Scientist: What surface does the binder cover on this piece of gammaproteobacterial pyruvate kinase?

Colleague: A largely hydrophobic patch of β-strands, with loops and charged helices along its edge. Structures and outcomes here are all computed, and none is measured.

Scientist: The target sequence is RRDLAFGLELGVDWVALSFVQRPEDIDEARGLIGDKAFLMAKIEKPSAVSAIEAIAERADAILVARGDLGVEVPAESVPGIQKRIVQVCRQLGKPVVVAT

The starting nanobody is QVQLQESGGGLVQPGGSLRLSCAASGFIFSNLGFGWFRQAPGKEREFVAASHSKVGVINYADSVKGRFTISTDNAKNTVYLQMNSLNSGDTAVYYCAAAIGTVALDNQQELYDYWGQGTQVTVSS

Structure prediction before any mutation:
Amino acid sequence: RRDLAFGLELGVDWVALSFVQRPEDIDEARGLIGDKAFLMAKIEKPSAVSAIEAIAERADAILVARGDLGVEVPAESVPGIQKRIVQVCRQLGKPVVVAT
Amino acid sequence: QVQLQESGGGLVQPGGSLRLSCAASGFIFSNLGFGWFRQAPGKEREFVAASHSKVGVINYADSVKGRFTISTDNAKNTVYLQMNSLNSGDTAVYYCAAAIGTVALDNQQELYDYWGQGTQVTVSS
């Protein structure tokens, strides 16, 4: 089971999901927590990058985990991935946190 | 669209405190991510602190952790930087920066679309 919280300083009304890979991961977490918290999807896996539009549509916010992502993909591709994620989230009206 | 205006800079003795303010206008304040940056003479502009009140994230550069506190007042559309225990290494022009929907928790300055004009902080020797 995926962790619903992690070490970033989030308010009690936010839950961050680590290891998000598919849009369905957001749906599953939403079913578990209902209206009790907003959901932030941590983008650290290549599969999540591939499905970013669908993930961002379902999540309340996106976190770009540059350090963890850089372990999963070539480091030189991370800036482009970040830029795409920011653009997608801007179009959807979703907050983006860019972290190391 | 978004206009940022810093204030509160000045001359202070080592060990002293200052509070910087950055008033934001022209957009819904709670949808903005904010960063404070600083630039000392002859150096590149560097990250100091960041926050996004809607998401509830805050981060600081290692050099200021424990001494500086970023905060916001949504009613006044203002972000603050409380600077305590100042030393000569803190002398710089401090800039407020904002982005719609986005905040960077490190030195990713290109993510911010709007910048203030800066306010000088000088810690006297």

How do they meet?

Colleague: I number each chain sequentially, without an antibody scheme. The binder's CDR3 loop pairs like an extra strand with target V96 and V98, through backbone hydrogen bonds from G101, V103 and L105. Further along, binder Q108 reaches target R66 and Q82, and binder D113 reaches target R90. CDR2 covers target W14, M40, P95 and V97. Each candidate is compared with the parent, the best design so far, and substitutions are always in the binder.

Scientist: Where does a candidate with V55I, V103N and A104G land relative to the parent?

Colleague: Far below it in the predictions, with no reliable pose. In the parent, V55 nestles against target W14, M40 and P95, V103 pairs with the target strand and touches its V97, and A104 grazes its V98. Asparagine and glycine both favor strands less than the residues they replace, which may loosen the pairing, but no single substitution can be blamed.

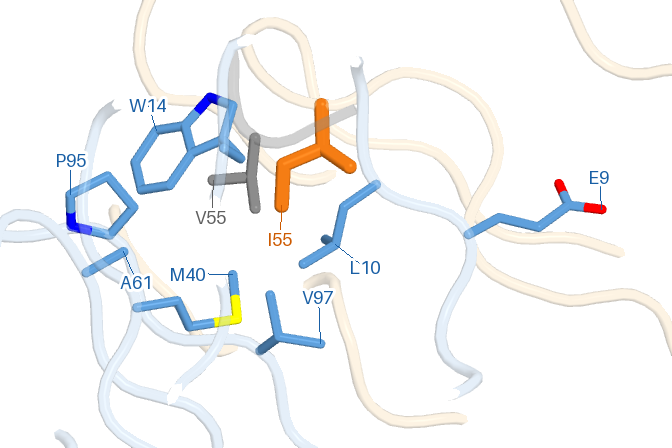
V55I laid onto the parent's pose near target W14, M40 and P95, with the old side chain gray, the new one orange and target residues blue. These views use one predicted model apiece and draw its polar contacts as dashes; some don't hold up in repeat predictions, and the text doesn't count them.

Scientist: Does L111S, in CDR3, raise, lower or preserve binding?

Colleague: It lowers predicted binding sharply, and the complex becomes uncertain. L111 lies against target V98. A small, polar serine probably serves this nonpolar spot poorly, or fails to hold the loop's shape.

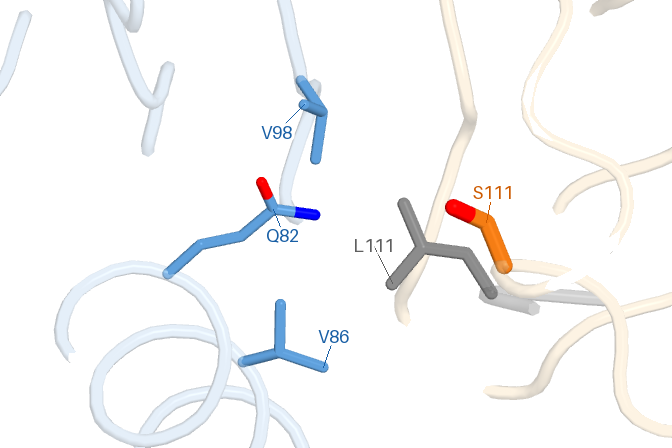
L111S beside target Q82, V86 and V98.

Scientist: Will V55E, G56N and T102V let the binder engage more strongly?

Colleague: No, far less strongly by prediction, and no placement is convincing. G56 and T102 only brush the target in the parent, whereas V55 sits in a hydrophobic pocket. Burying glutamate's charge there is a plausible cost, though the other substitutions may contribute.

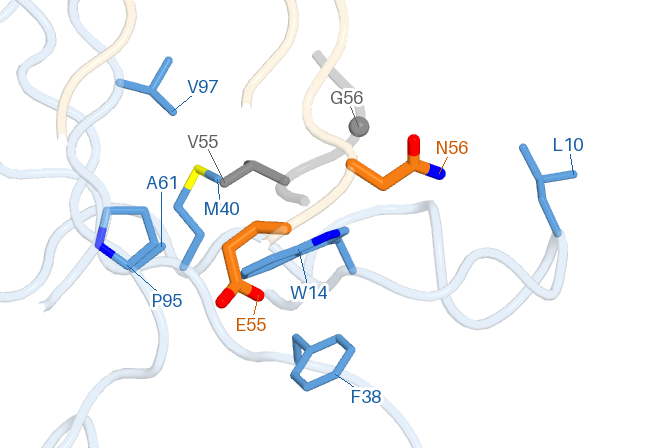
V55E and G56N near target L10, W14, M40 and P95.

Scientist: What is the consequence of L105I, in CDR3?

Colleague: Reduced binding is predicted. Isoleucine keeps leucine's backbone bond to target V98 and its contact with V97, and adds A99. Binder T102 also settles against target V96. These gains don't explain the decline, though branching next to the backbone may fit less comfortably.

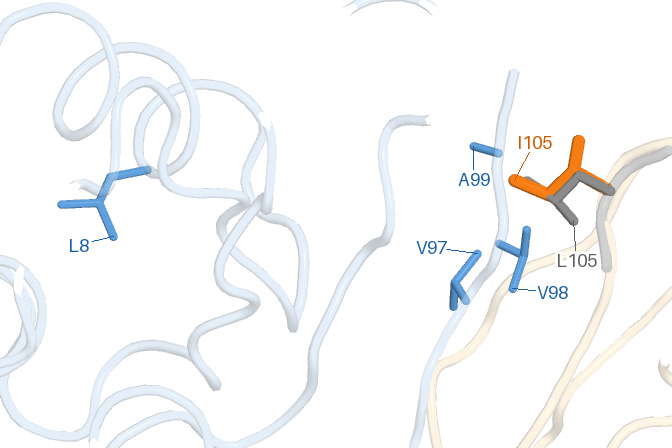
L105I beside target V97, V98 and A99.

Scientist: Where does its neighbor A104T land?

Colleague: Below the parent, as modelled. Alanine just skims target V98, while threonine presses against it, and binder H52 gains contact with target P95. Again, more contact brings no benefit. Perhaps this stretch of the paired strand suits a small side chain.

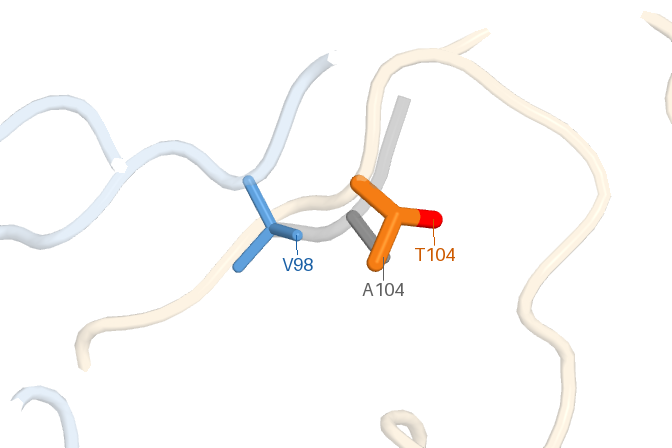
A104T beside target V98.

Scientist: What does Q108D, in CDR3, do to binding?

Colleague: It roughly preserves predicted binding. Aspartate keeps glutamine's contact with target R66 and hydrogen bond to Q82, and adds a salt bridge to R66. Binder D106 also bridges to that arginine, and T102 meets target V96. The cost of pulling charges out of water may cancel the gain. The starting design remains the parent.

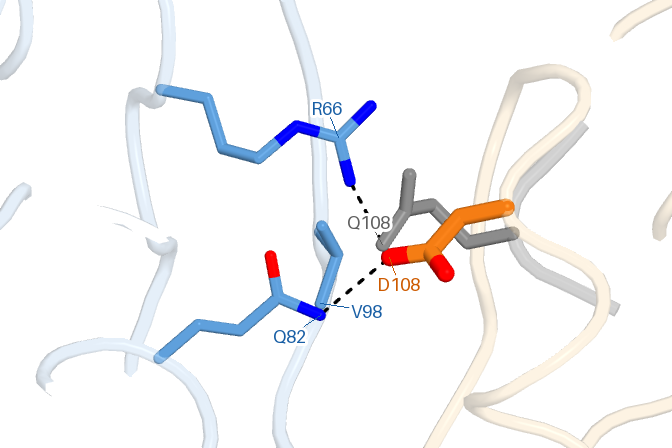
Q108D near target R66, Q82 and V98.

Scientist: Will G101L, in CDR3, strengthen the engagement?

Colleague: Yes, the prediction is much stronger. Glycine offers only a backbone hydrogen bond to target V96. Leucine keeps it and lays a side chain across target R90, G93, K94 and P95. It likely covers a vacant surface while steadying a flexible part of the binder. This candidate becomes the parent.

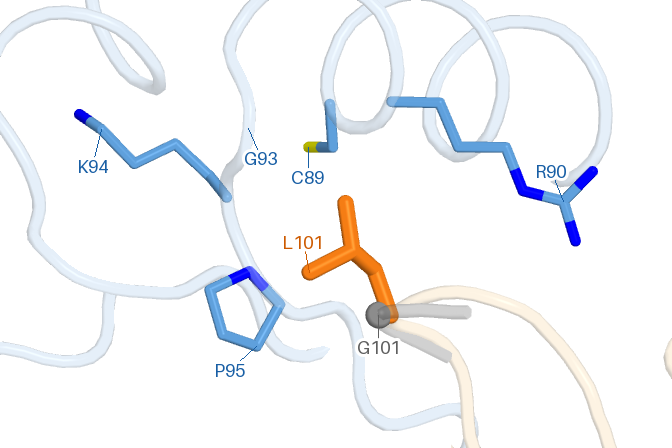
G101L against target R90, G93, K94 and P95.

Scientist: What follows from D113W, near the end of CDR3?

Colleague: Greatly reduced binding is expected, with no dependable pose. Aspartate forms a salt bridge with target R90. Tryptophan removes the charge and adds considerable bulk, and either could be responsible.

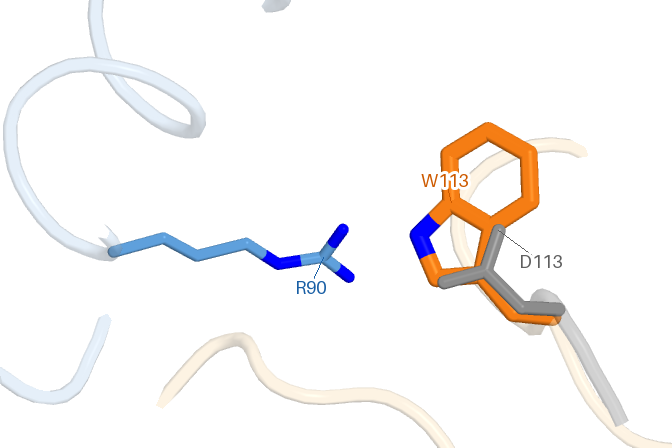
D113W laid onto the parent's pose beside target R90.

Scientist: And where does D113N land?

Colleague: Far below the parent too, in the predictions, and again without a trustworthy complex. Asparagine is nearly aspartate's size and can still hydrogen bond, but it is neutral. Taken together, the two candidates suggest that the negative charge facing target R90 is what matters.

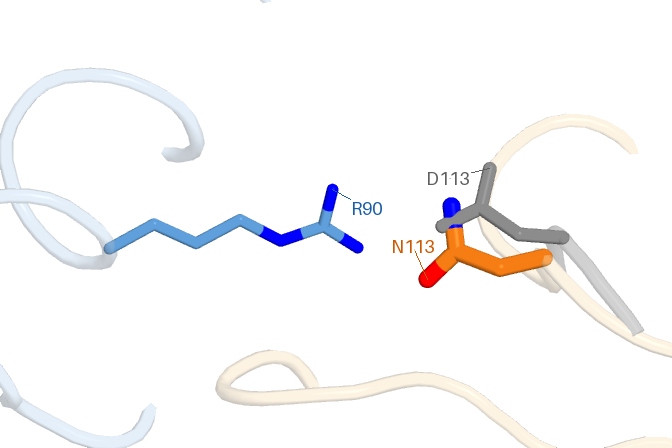
D113N laid onto the parent's pose beside target R90.

Scientist: Does H52F, in CDR2, raise or lower binding, or neither?

Colleague: It raises predicted binding. Histidine hardly reaches target P95, whereas phenylalanine rests on it. Binder K54 also gains contact with P95, although L101 loses target K94. A nonpolar aromatic face is a natural partner for a proline ring, which may explain the gain. H52F joins G101L in the parent.

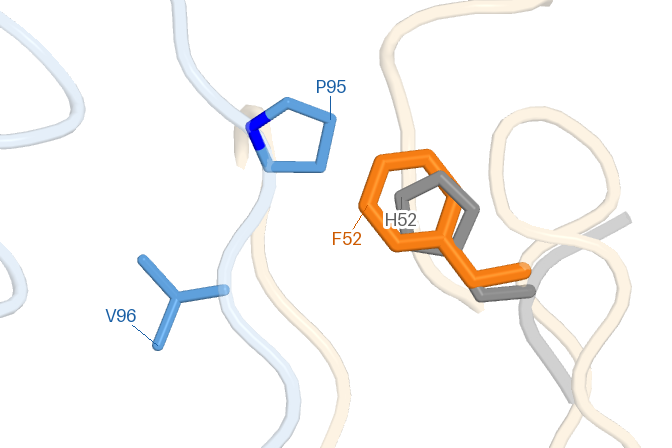
H52F beside target P95 and V96.

Scientist: Will A104P make for a stronger hold?

Colleague: No, a weaker one is predicted. Both residues only graze target V98. Binder D106 trades a hydrogen bond to target T100 for simple contact, and Q108 gains one to target Q82, so the contacts give no clear reason. Proline may strain the paired strand, and alanine now outperforms both single replacements.

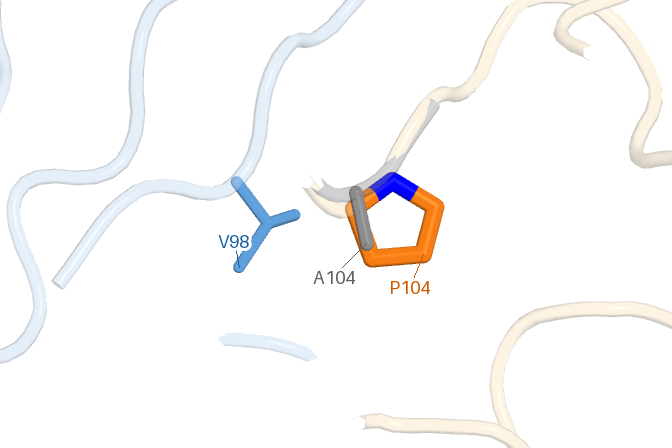
A104P beside target V98.

Scientist: What is the effect of S53N, in CDR2?

Colleague: Predicted binding is essentially unaltered. Neither serine nor asparagine touches the target consistently. Binder D106 loses its hydrogen bond to target T100 here too, which suggests that bond counts for little. The parent keeps serine.

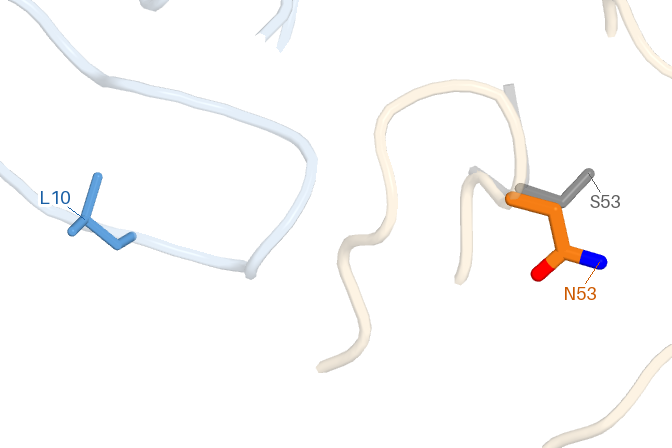
S53N near target L10.

Scientist: Where does the CDR3 combination I100R, L101Y and L111P land?

Colleague: Above the parent, by prediction. Arginine keeps isoleucine's backbone hydrogen bond to target R90. Y101 retains the backbone bond to target V96 and covers R90, G93 and K94, where leucine covers G93 and P95. P111 gives up leucine's contact with target V98 for a backbone bond to R90.

Elsewhere, binder T102 gains a hydrogen bond to target R90 and contact with V96. Binder K54 swaps its contact with target P95 for a backbone bond to W14, and D106 loses its bond to target T100. Closer engagement of R90 may be the benefit, but no one substitution gets the credit. Evidently position 111 can do without V98, and proline may shape the loop as serine cannot. All three carry forward.

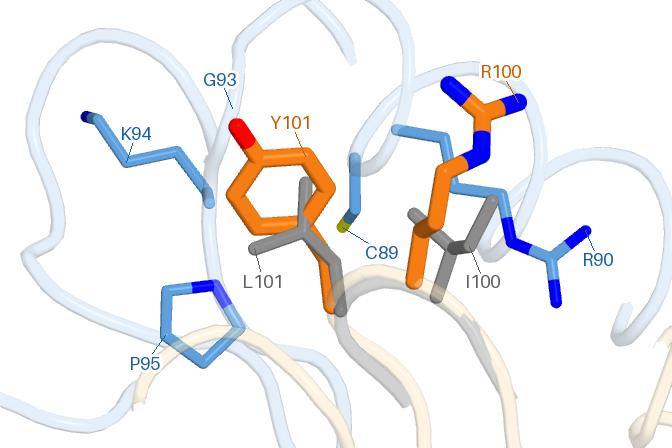
L101Y and I100R near target R90, G93, K94 and P95.

Scientist: Which way does V55D move binding, if at all?

Colleague: It lowers it greatly in the model. Valine's contacts with target W14, M40 and P95 vanish, and aspartate merely brushes target E9. Binder K54 loses its bond to target W14, and V57 loses target V97. The pocket apparently rejects a charge, dislodging much of CDR2. That fits the earlier candidate containing V55E.

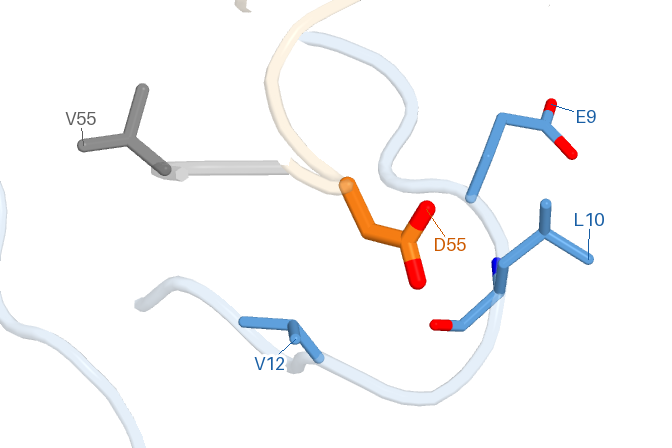
V55D near target E9, L10 and V12, with the parent laid onto the new pose.

Scientist: Will R100E, Y101L and P111L engage the target more strongly?

Colleague: No, less strongly, according to the prediction. E100 keeps the backbone bond to target R90, but L101 retreats from R90 and K94 to G93 and P95, and L111 exchanges the R90 bond for contact with target V98. Binder T102 loses target V96, while K54 regains target P95. This largely undoes the earlier combination and supports its value, still without separating the contributions.

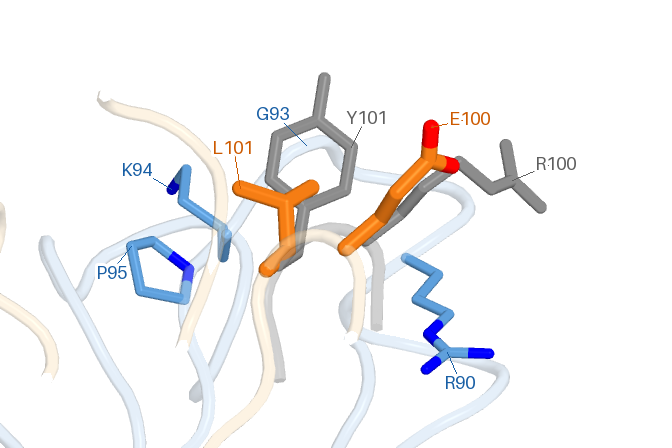
Y101L and R100E near target R90, G93, K94 and P95.

Scientist: What comes of V55I, T102D and A104M together?

Colleague: Much reduced binding is predicted, with no settled pose. In the parent, T102 touches target V86 and V96 and hydrogen bonds to R90, so aspartate would put a charge beside nonpolar groups. Methionine adds bulk to A104's light touch on target V98, and isoleucine may crowd V55's pocket. V55I appears in two poor candidates but never alone, so its own effect is unknown.

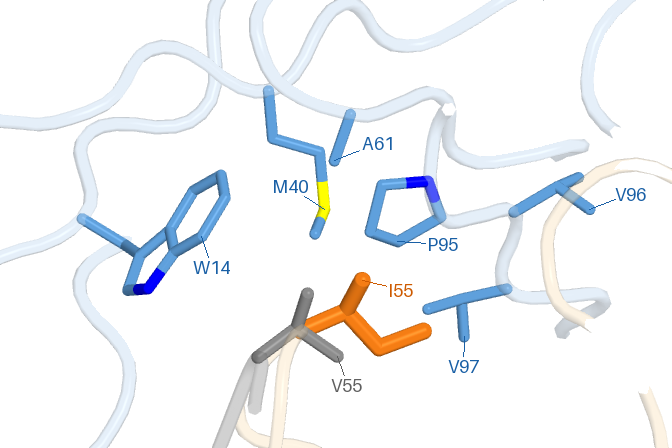
V55I laid onto the parent's pose near target W14, M40, P95 and V97.

Scientist: Where does Y101T land?

Colleague: Far below the parent in the predictions, with the binder's position unresolved. Tyrosine spans target R90, G93 and K94 while its backbone bonds to V96. Threonine is probably too short to cover that surface. Since even glycine gives a defined pose in the starting design, threonine's branching or polarity may also interfere.

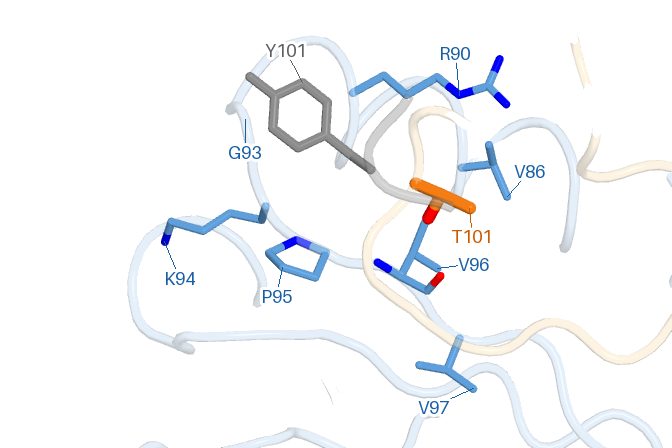
Y101T laid onto the parent's pose near target R90, G93, K94 and V96.

Scientist: Do G56Y, Y101L and E110V raise, lower or preserve binding?

Colleague: They lower predicted binding steeply, leaving no credible pose. In the parent, G56 skims target F6, E110 skims target Q82 and K83, and Y101 covers the surface beside R90. Leucine works at 101 in earlier parents, so suspicion leans toward the other two. Tyrosine may disrupt a turn that needs glycine, or valine may remove a useful charge, but neither is isolated.

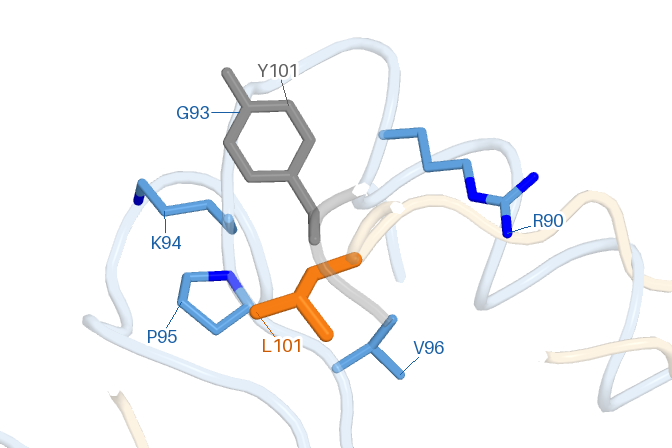
Y101L laid onto the parent's pose near target R90, G93, K94 and P95.

Scientist: Which design is best overall?

Colleague: The one carrying H52F, I100R, G101Y and L111P relative to the start. It is predicted to bind far better, with a confidently modelled interface.

Its sequence is QVQLQESGGGLVQPGGSLRLSCAASGFIFSNLGFGWFRQAPGKEREFVAASFSKVGVINYADSVKGRFTISTDNAKNTVYLQMNSLNSGDTAVYYCAAARYTVALDNQQEPYDYWGQGTQVTVSS

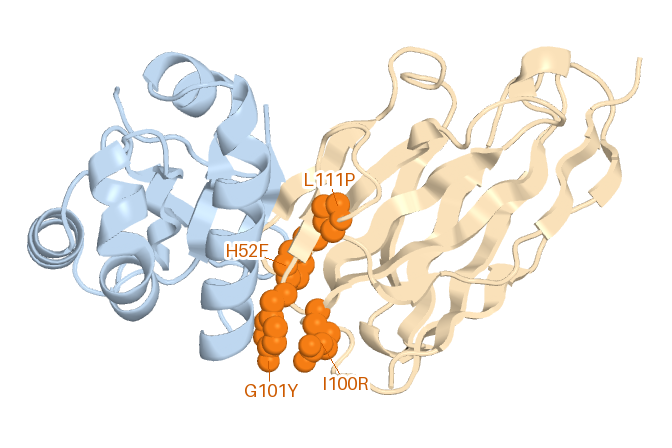
The final complex, with the target pale blue, the binder pale orange and side chains that differ from the start as orange spheres.

Scientist: So what does this target want from a binder?

Colleague: The predictions favor a CDR3 strand paired with target V96 and V98 through binder positions 101, 103 and 105, with alanine at 104 and leucine at 105. Position 101 does best with a large leucine or tyrosine side chain over the target loop around G93. Target R90 is a hub, taking a salt bridge from binder D113, a hydrogen bond from T102 and backbone bonds from R100 and P111, the last two supported only in combination with Y101. In CDR2, the predictions favor nonpolar side chains, with F52 on target P95 and V55 in the pocket by target W14 and M40.

They argue against a negative charge at binder position 55, losing the charge at 113, threonine at 101, serine at 111, and threonine or proline at 104. Positions 53 and 108 tolerate the polar swaps tried. Extra contacts alone, as with L105I and A104T, do not make a better predicted binder.